Shaping a minibinder against a PaaI family thioesterase

A binder for this site on the PaaI family thioesterase of Rhodovulum sulfidophilum must meet two kinds of surface at once: a helix bearing many small or nonpolar side chains, and a neighboring strand that presents backbone groups, threonine and arginines. The chemical problem is to cover the nonpolar atoms without leaving polar ones deprived of both water and a partner. All structures and binding outcomes described here are predicted, and none is measured.

Target sequence: MEIAERHSNAEGRMHGGVIASLLDAACGLPVRFIAPETDLVRAVTLTLSVSYIAAPKGPRVRATGRITGGGHRLVFSSGEVRDTDGRLIATATGSFKRLAPAAPGPTSKEPT

Starting 64-residue binder: MRRRRFTREELEEIRRMMEEILRSPGGLEVEDARGRRSYSEFSPEEQEAAKAELFEDFKRYLLN

Predicted structure:
């Protein structure tokens, strides 16, 4: 049986969790979006370090991420979350690993 | 990795928050070789990847 104490604690945790989720996505998606349109690279988060700057004033926030460095397989990104007034809510730095593409269709056994 | 049980209310809240963010202009943006692009400017495949990523991230970070 869930009780009201979850609601009193969950509000702060939900905002932090939403922010971390947005930053992980915003930082990681540029790593995957390297091709112009058709094939997405698979990638995994290796690290994500979040700095919480200010409390959000509501559920509306904007998350932006970009690659800041790295090479072909190990990629570094940074990101930020702002509220709709442009106030800085949080920042993050992250590292991501691009994964080898899934094996081609059933015509090739080379990778195995 | 063992997945935590989510109540129906928690899953509904995650979906609602995801939808609100993705509907907002600039709610999720990237800056890549194509410039600064918001979710509405993503290709259909990119949109699917973003939704899947965000949903899994919410489950990981929001309910821990």
């Amino acid at each position: 049986m869930e009780i009201a104490e979850r609601h009193s604690n969950a509000e702060g945790r939900m905002h932090g969790g939403v922010i971390a989720s947005l930053l992980d996505a915003a930082c990681g998606l540029p790593v995957r979006f390297i091709a112009p349109e058709t094939d997405l690279v698979r990638a995994v988060t290796l690290t994500l370090s979040v700095s919480y700057i200010a409390a959000p004033k509501g559920p509306r926030v904007r998350a932006t991420g970009r690659i800041t460095g790295g090479g072909h397989r190990l990629v570094f990104s940074s990101g930020e979350v702002r509220d709709t007034d442009g106030r800085l809510i949080a920042t993050a730095t992250g590292s991501f690993k691009r994964l080898a593409p899934a094996a081609p269709g059933p015509t090739s056994k080379e990778p195995t | 990795m063992r997945r935590r049980r989510f109540t129906r209310e928690e899953l509904e809240e995650i979906r609602r928050m995801m939808e609100e963010i993705l509907r907002s202009p600039g709610g999720l943006e990237v800056e890549d070789a194509r410039g600064r692009r918001s979710y509405s400017e993503f290709s259909p495949e990119e949109q699917e990847a973003a939704k899947a990523e965000l949903f899994e991230d919410f489950k990981r970070y929001l309910l821990n």

Each mutant is made from, and compared with, the best design so far, called the incumbent. Target residues are labeled as such; all others belong to the binder.

E31D/E45R/A49V scores above the starting design and becomes the incumbent. In the binder's second helix, A49 only grazes the target, whereas valine rests against target R32, F33 and L40. Strand residue D31 keeps the backbone hydrogen bond to target G65 but gives up the salt bridge to target R66, and position 45 remains marginal. The added nonpolar contact is a plausible, though not isolated, source of the gain.

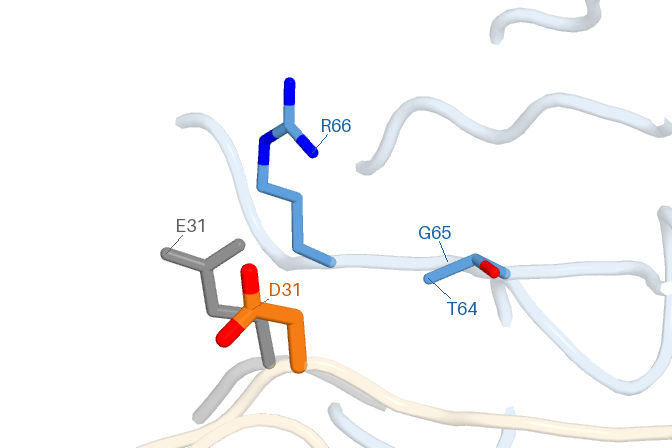
E31D beside target T64, G65 and R66, with the old side chain gray, the new one orange and target residues blue. These views use one predicted model apiece and draw its polar contacts as dashes; the text goes by what most predictions agree on, which may be fewer bonds.

F42H ranks far lower. Histidine in this loop still lies against target F33, while contact with target R32 passes from V49 to E53. The more polar ring is probably a poorer partner for the target's phenylalanine, although the contacts hardly explain so large a loss.

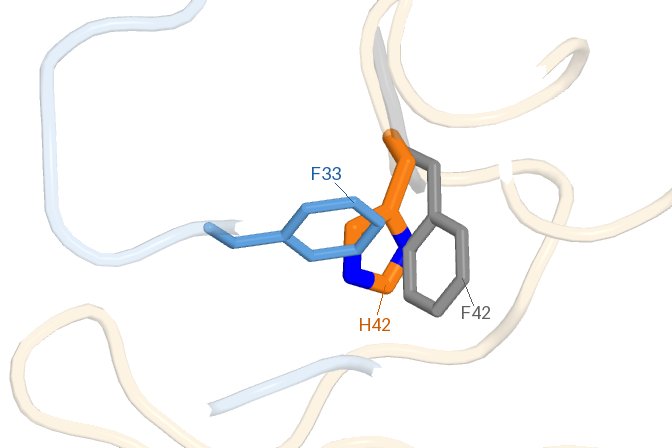
F42H beside target F33, with the old binder laid onto the new pose.

M17E/E29L/D57L is computed to be unfavorable. L29 preserves the strand's backbone pairing but cannot make glutamate's salt bridge to target R62 or its hydrogen bond to target T64. E17 loses a faint contact with target V18, and L57 lies against target S21, D24 and A25. The lost polar bonds may outweigh the new packing.

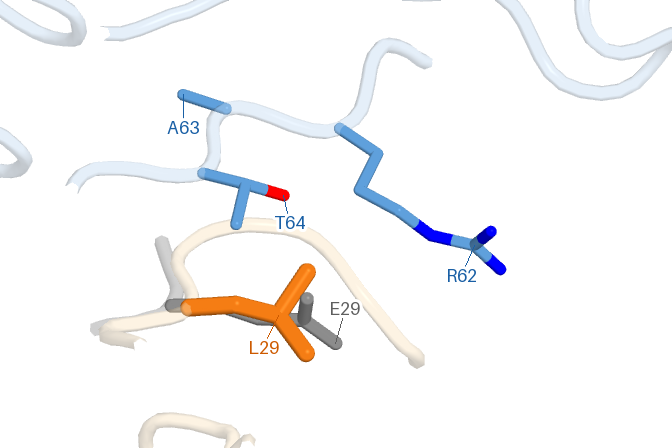
E29L with target R62, A63 and T64.

E13A/E29Q/R36L leaves computed binding about level and is not retained. Glutamine forfeits the salt bridge to target R62 but still hydrogen-bonds to target T64, while positions 13 and 36 have little or no contact. The salt bridge therefore seems dispensable.

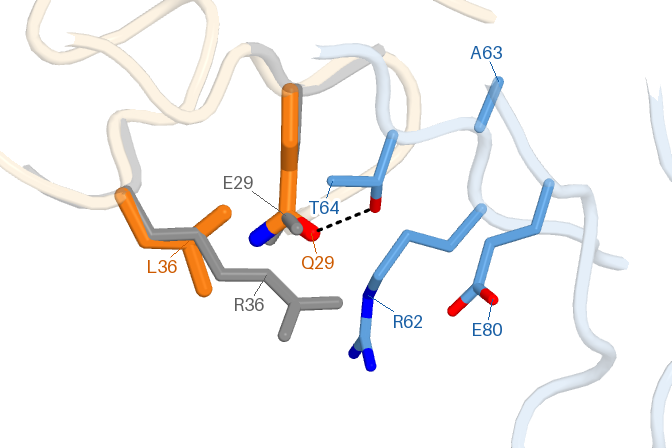
E29Q and R36L near target R62, A63, T64 and E80.

With E29R/E53V/Y61R, computed binding goes up, and all three changes are carried forward. R29 keeps the hydrogen bond to target T64 despite the reversed charge. In the second helix, V53 trades a salt bridge with target R32 for packing against target A25 and R32, which may suit this rather nonpolar patch. R61 stays against target G17 and A20 but lacks tyrosine's hydrogen bond to target D24. No change can be credited separately.

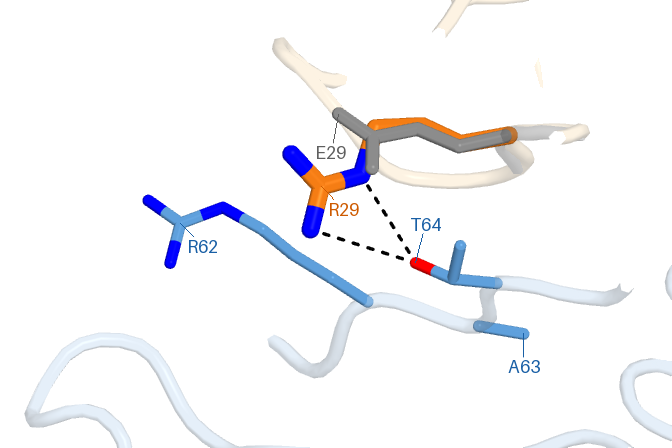
E29R with target R62, A63 and T64.

G27V is expected to help and joins the incumbent. This loop residue, just before the binder's first strand, retains its backbone hydrogen bond to target A63 and now has a side chain that reaches target L22. The gain belongs to this single change and probably comes from covering the leucine, perhaps also from stiffening the loop.

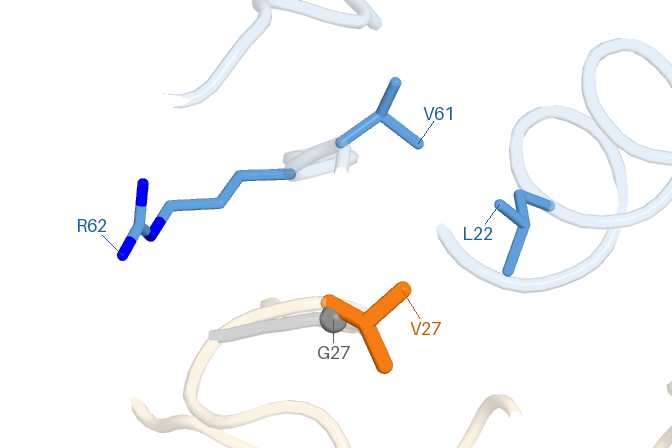
G27V among target L22, V61 and R62.

R29L/F58M/R61K scores below the incumbent. Leucine again removes the hydrogen bond to target T64. Near the end of the second helix, M58 only brushes target S21, where phenylalanine covered target V18 and S21, and L62 also leaves target V18. K61 adds contact with target G17. Losses on either the strand or the helix could be responsible.

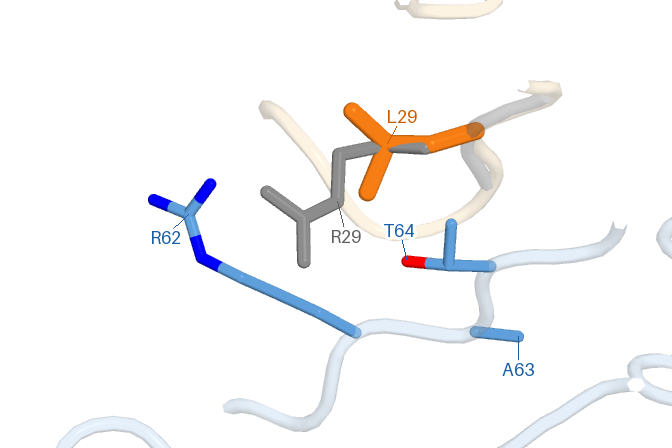
R29L with target R62, A63 and T64.

E9R ranks alongside the incumbent, which stands. Neither side chain at this position in the first helix holds a steady contact with the target, so its charge appears to matter little.

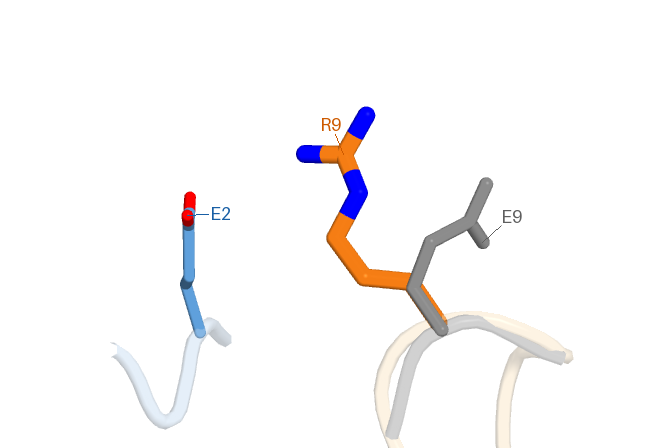
E9R and target E2.

R34G/R37I/R61Y is expected to hurt. The restored tyrosine spreads over target G17, A20 and S21, while positions 34 and 37 lose glancing contacts with target E37 and F33, respectively. Elsewhere, R29 loses its hydrogen bond to target T64 and V49 leaves target F33, suggesting an indirect cost.

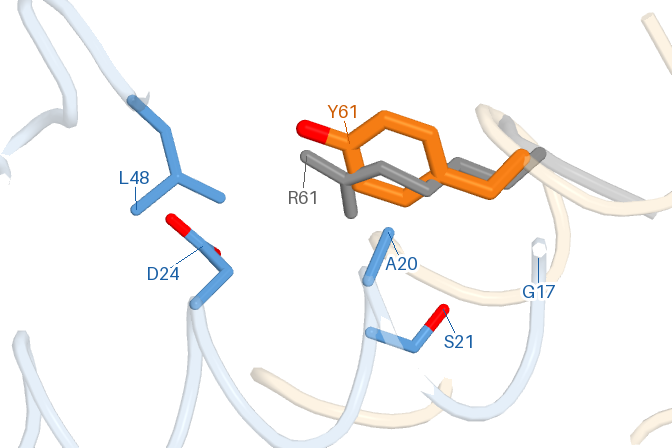
R61Y among target G17, A20, S21, D24 and L48.

R4N/L28V/R37F scores far below the incumbent, and the binder can no longer be placed reliably. In the incumbent, strand residue L28 sits against target A25, A26 and L29, whereas R4 has no steady contact and R37 only skims target F33. Shortening the leucine is the natural suspect, but without a dependable structure this remains conjecture.

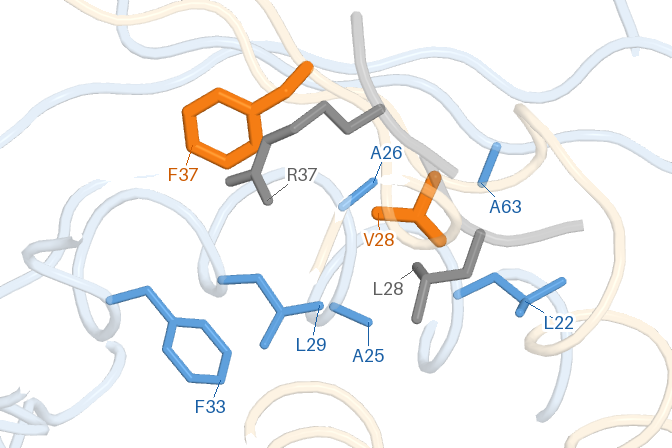
L28V and R37F with target L22, A25, A26, L29 and F33.

E13A/D57A/F58M is computed to be roughly neutral and is set aside. A57 removes a negative charge close to target D24 while keeping contact there, and A13 just reaches target I3. M58 again withdraws from target V18, as V53, L54 and R61 gain packing. Gains and losses may cancel.

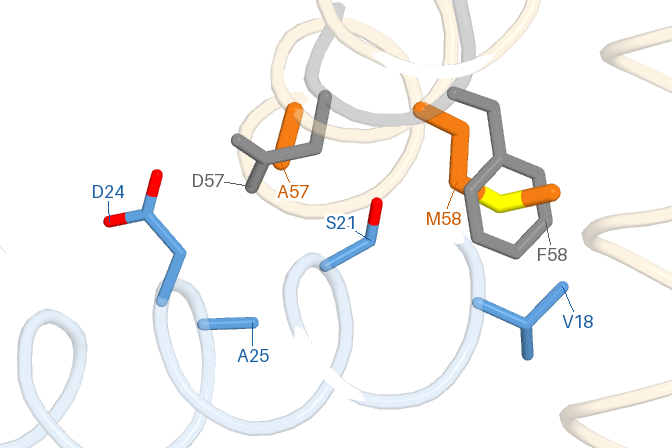
D57A and F58M near target V18, S21, D24 and A25.

S24Q scores about even with the incumbent and is not kept. The longer loop side chain hydrogen-bonds to the backbone of target P59 and lies along target R60, which serine scarcely reached. Such peripheral bonds may only replace those made with water.

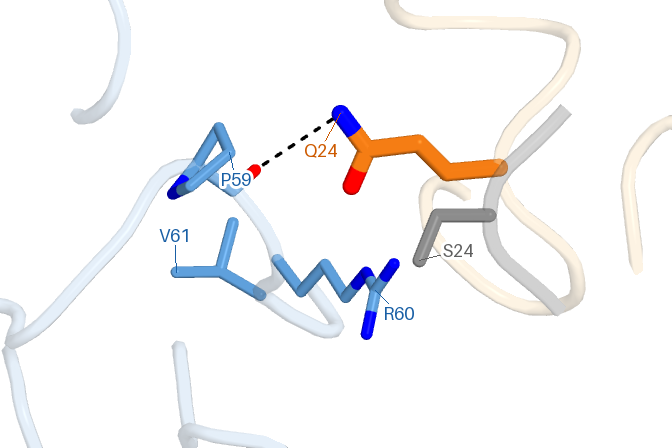
S24Q beside target P59, R60 and V61.

E13A/D57A/R61Y is expected neither to help nor to hurt, so the incumbent stays. A13 has no steady contact, A57 removes the like charge near target D24, and Y61 covers target G17, A20, S21 and D24. These apparently better contacts do not explain the flat outcome.

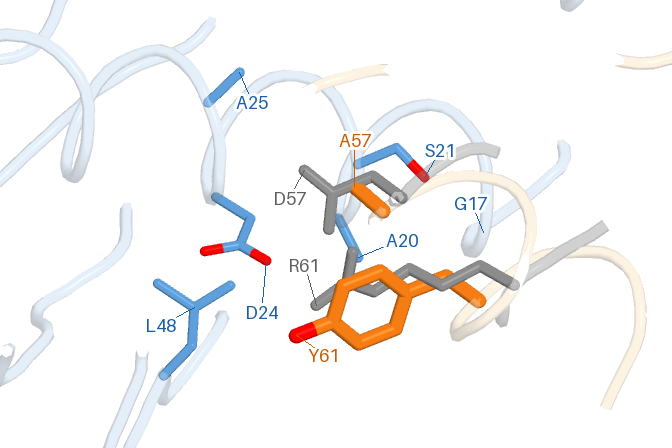
R61Y and D57A with target G17, A20, S21, D24 and A25.

Computed binding goes down sharply with R4V/P25Y/V53Y. Position 4 remains out of contact, and Y25 in the loop meets target R60. Y53 reaches much farther than valine, hydrogen-bonding to target D24 and T45 and lying over target G28 and L29, while the binder's L28 loses target L29. The large ring may displace packing worth more than its new contacts.

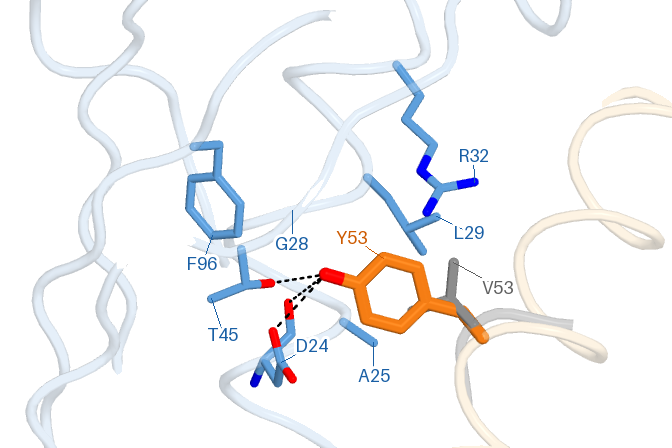
V53Y among target D24, A25, G28, L29, R32 and T45.

M17K/L54K/D57S is computed to be strongly unfavorable, and the binder shifts on the target. L54 lay against target S21 and L22, but lysine merely grazes target A25. A salt bridge from K17 to target E11 and a hydrogen bond from S57 to target D24 appear, while R29 loses its bond to target T64. Placing a charge in a nonpolar contact is a likely cause.

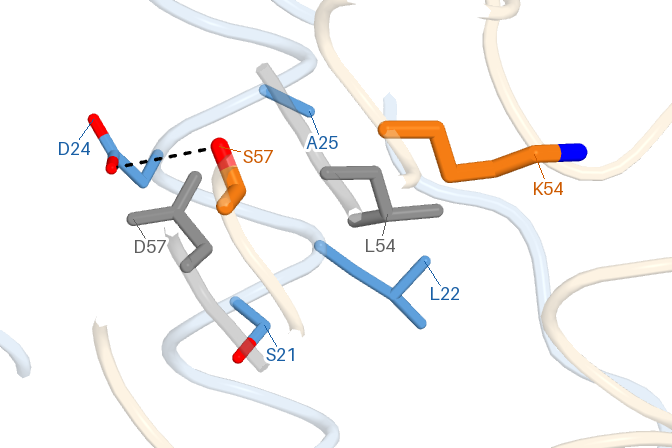
D57S and L54K near target S21, L22, D24 and A25.

G26Q/R29H/R61V ranks lower. Q26 gains a hydrogen bond to target R62, but H29 loses the one to target T64. R36 takes over that bond and comes close to the like charge of target R62. V61 touches target G17 instead of target A20, and L62 leaves target G17 and V18, so both the strand and the helix end may suffer.

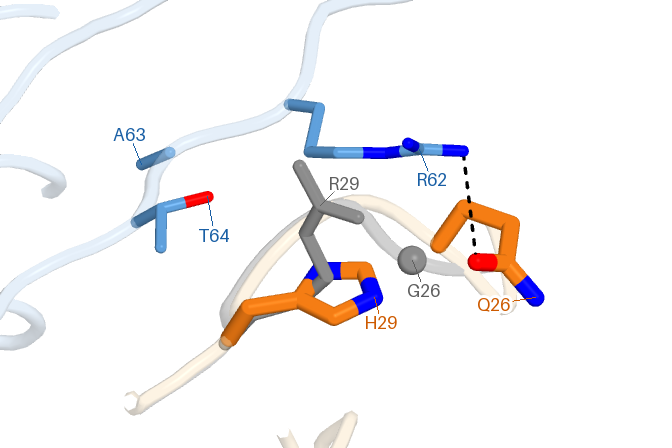
R29H and G26Q with target R62, A63 and T64.

V27D/L28F/L62F is expected to hurt greatly. D27 exchanges valine's packing against target L22 for a salt bridge to target R60. F28 keeps leucine's partners and adds target L22, while F62 moves to target M14, abandoning target G17 and V18 and a backbone hydrogen bond to target R6. Losing the valine plausibly contributes, given its earlier benefit, and the rings may also fit poorly.

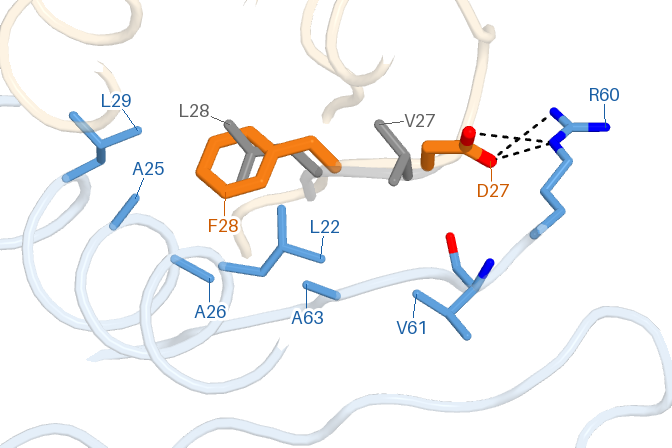
L28F and V27D among target L22, A25, A26, L29 and R60.

E20F/F58W/R61A ranks far lower. Position 20 has no steady contact in either form, and W58 retains phenylalanine's partners, target V18 and S21. A61, however, meets target G17 rather than target A20, and L62 loses target G17 and V18. The bulkier ring, the shortened residue 61, or both may unseat the helix end.

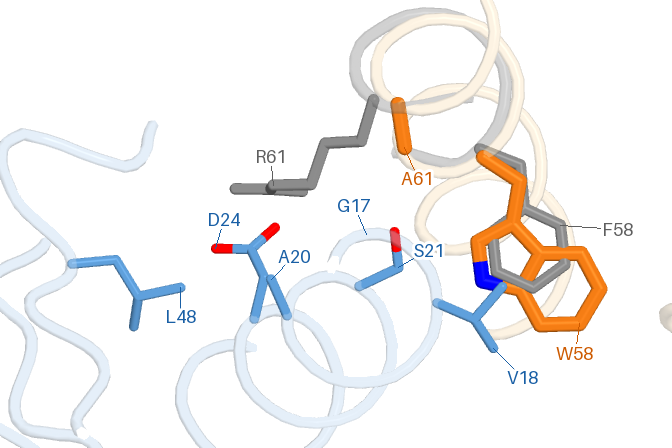
R61A and F58W near target G17, V18, A20 and S21.

The best design overall carries G27V/E29R/E31D/E45R/A49V/E53V/Y61R. It ranks far higher than the start, and its interface is predicted with confidence.

Final sequence: MRRRRFTREELEEIRRMMEEILRSPGVLRVDDARGRRSYSEFSPREQEVAKAVLFEDFKRRLLN

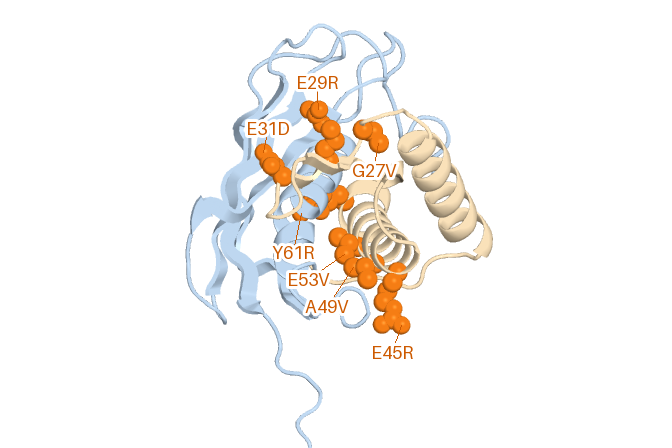
The final complex, with the target pale blue, the binder pale orange and side chains that differ from the start as orange spheres.

The predictions favor a binder that pairs its backbone with target A63 and G65 through positions 27, 29 and 31. Valine at 27, covering target L22, is the only gain isolated by a single change. Leucine appears best suited to 28, against target A25, A26 and L29. At 29, a side chain able to hydrogen-bond to target T64 seems more important than charge, since glutamate, glutamine and arginine are all accommodated. Position 42 favors phenylalanine over histidine against target F33.

Along the second helix, the predictions favor valines at 49 and 53 and leucines at 54 and 62, with F58 against target V18 and S21 and R61 against target A20, though methionine at 58 and tyrosine at 61 are tolerated in some combinations. On the less certain evidence of combined changes, they disfavor charge at 27 or 54 and larger aromatic replacements at 28, 53, 58 or 62. Extra polar bonds bring no evident predicted benefit when they lie at the periphery or come at the expense of this nonpolar fit.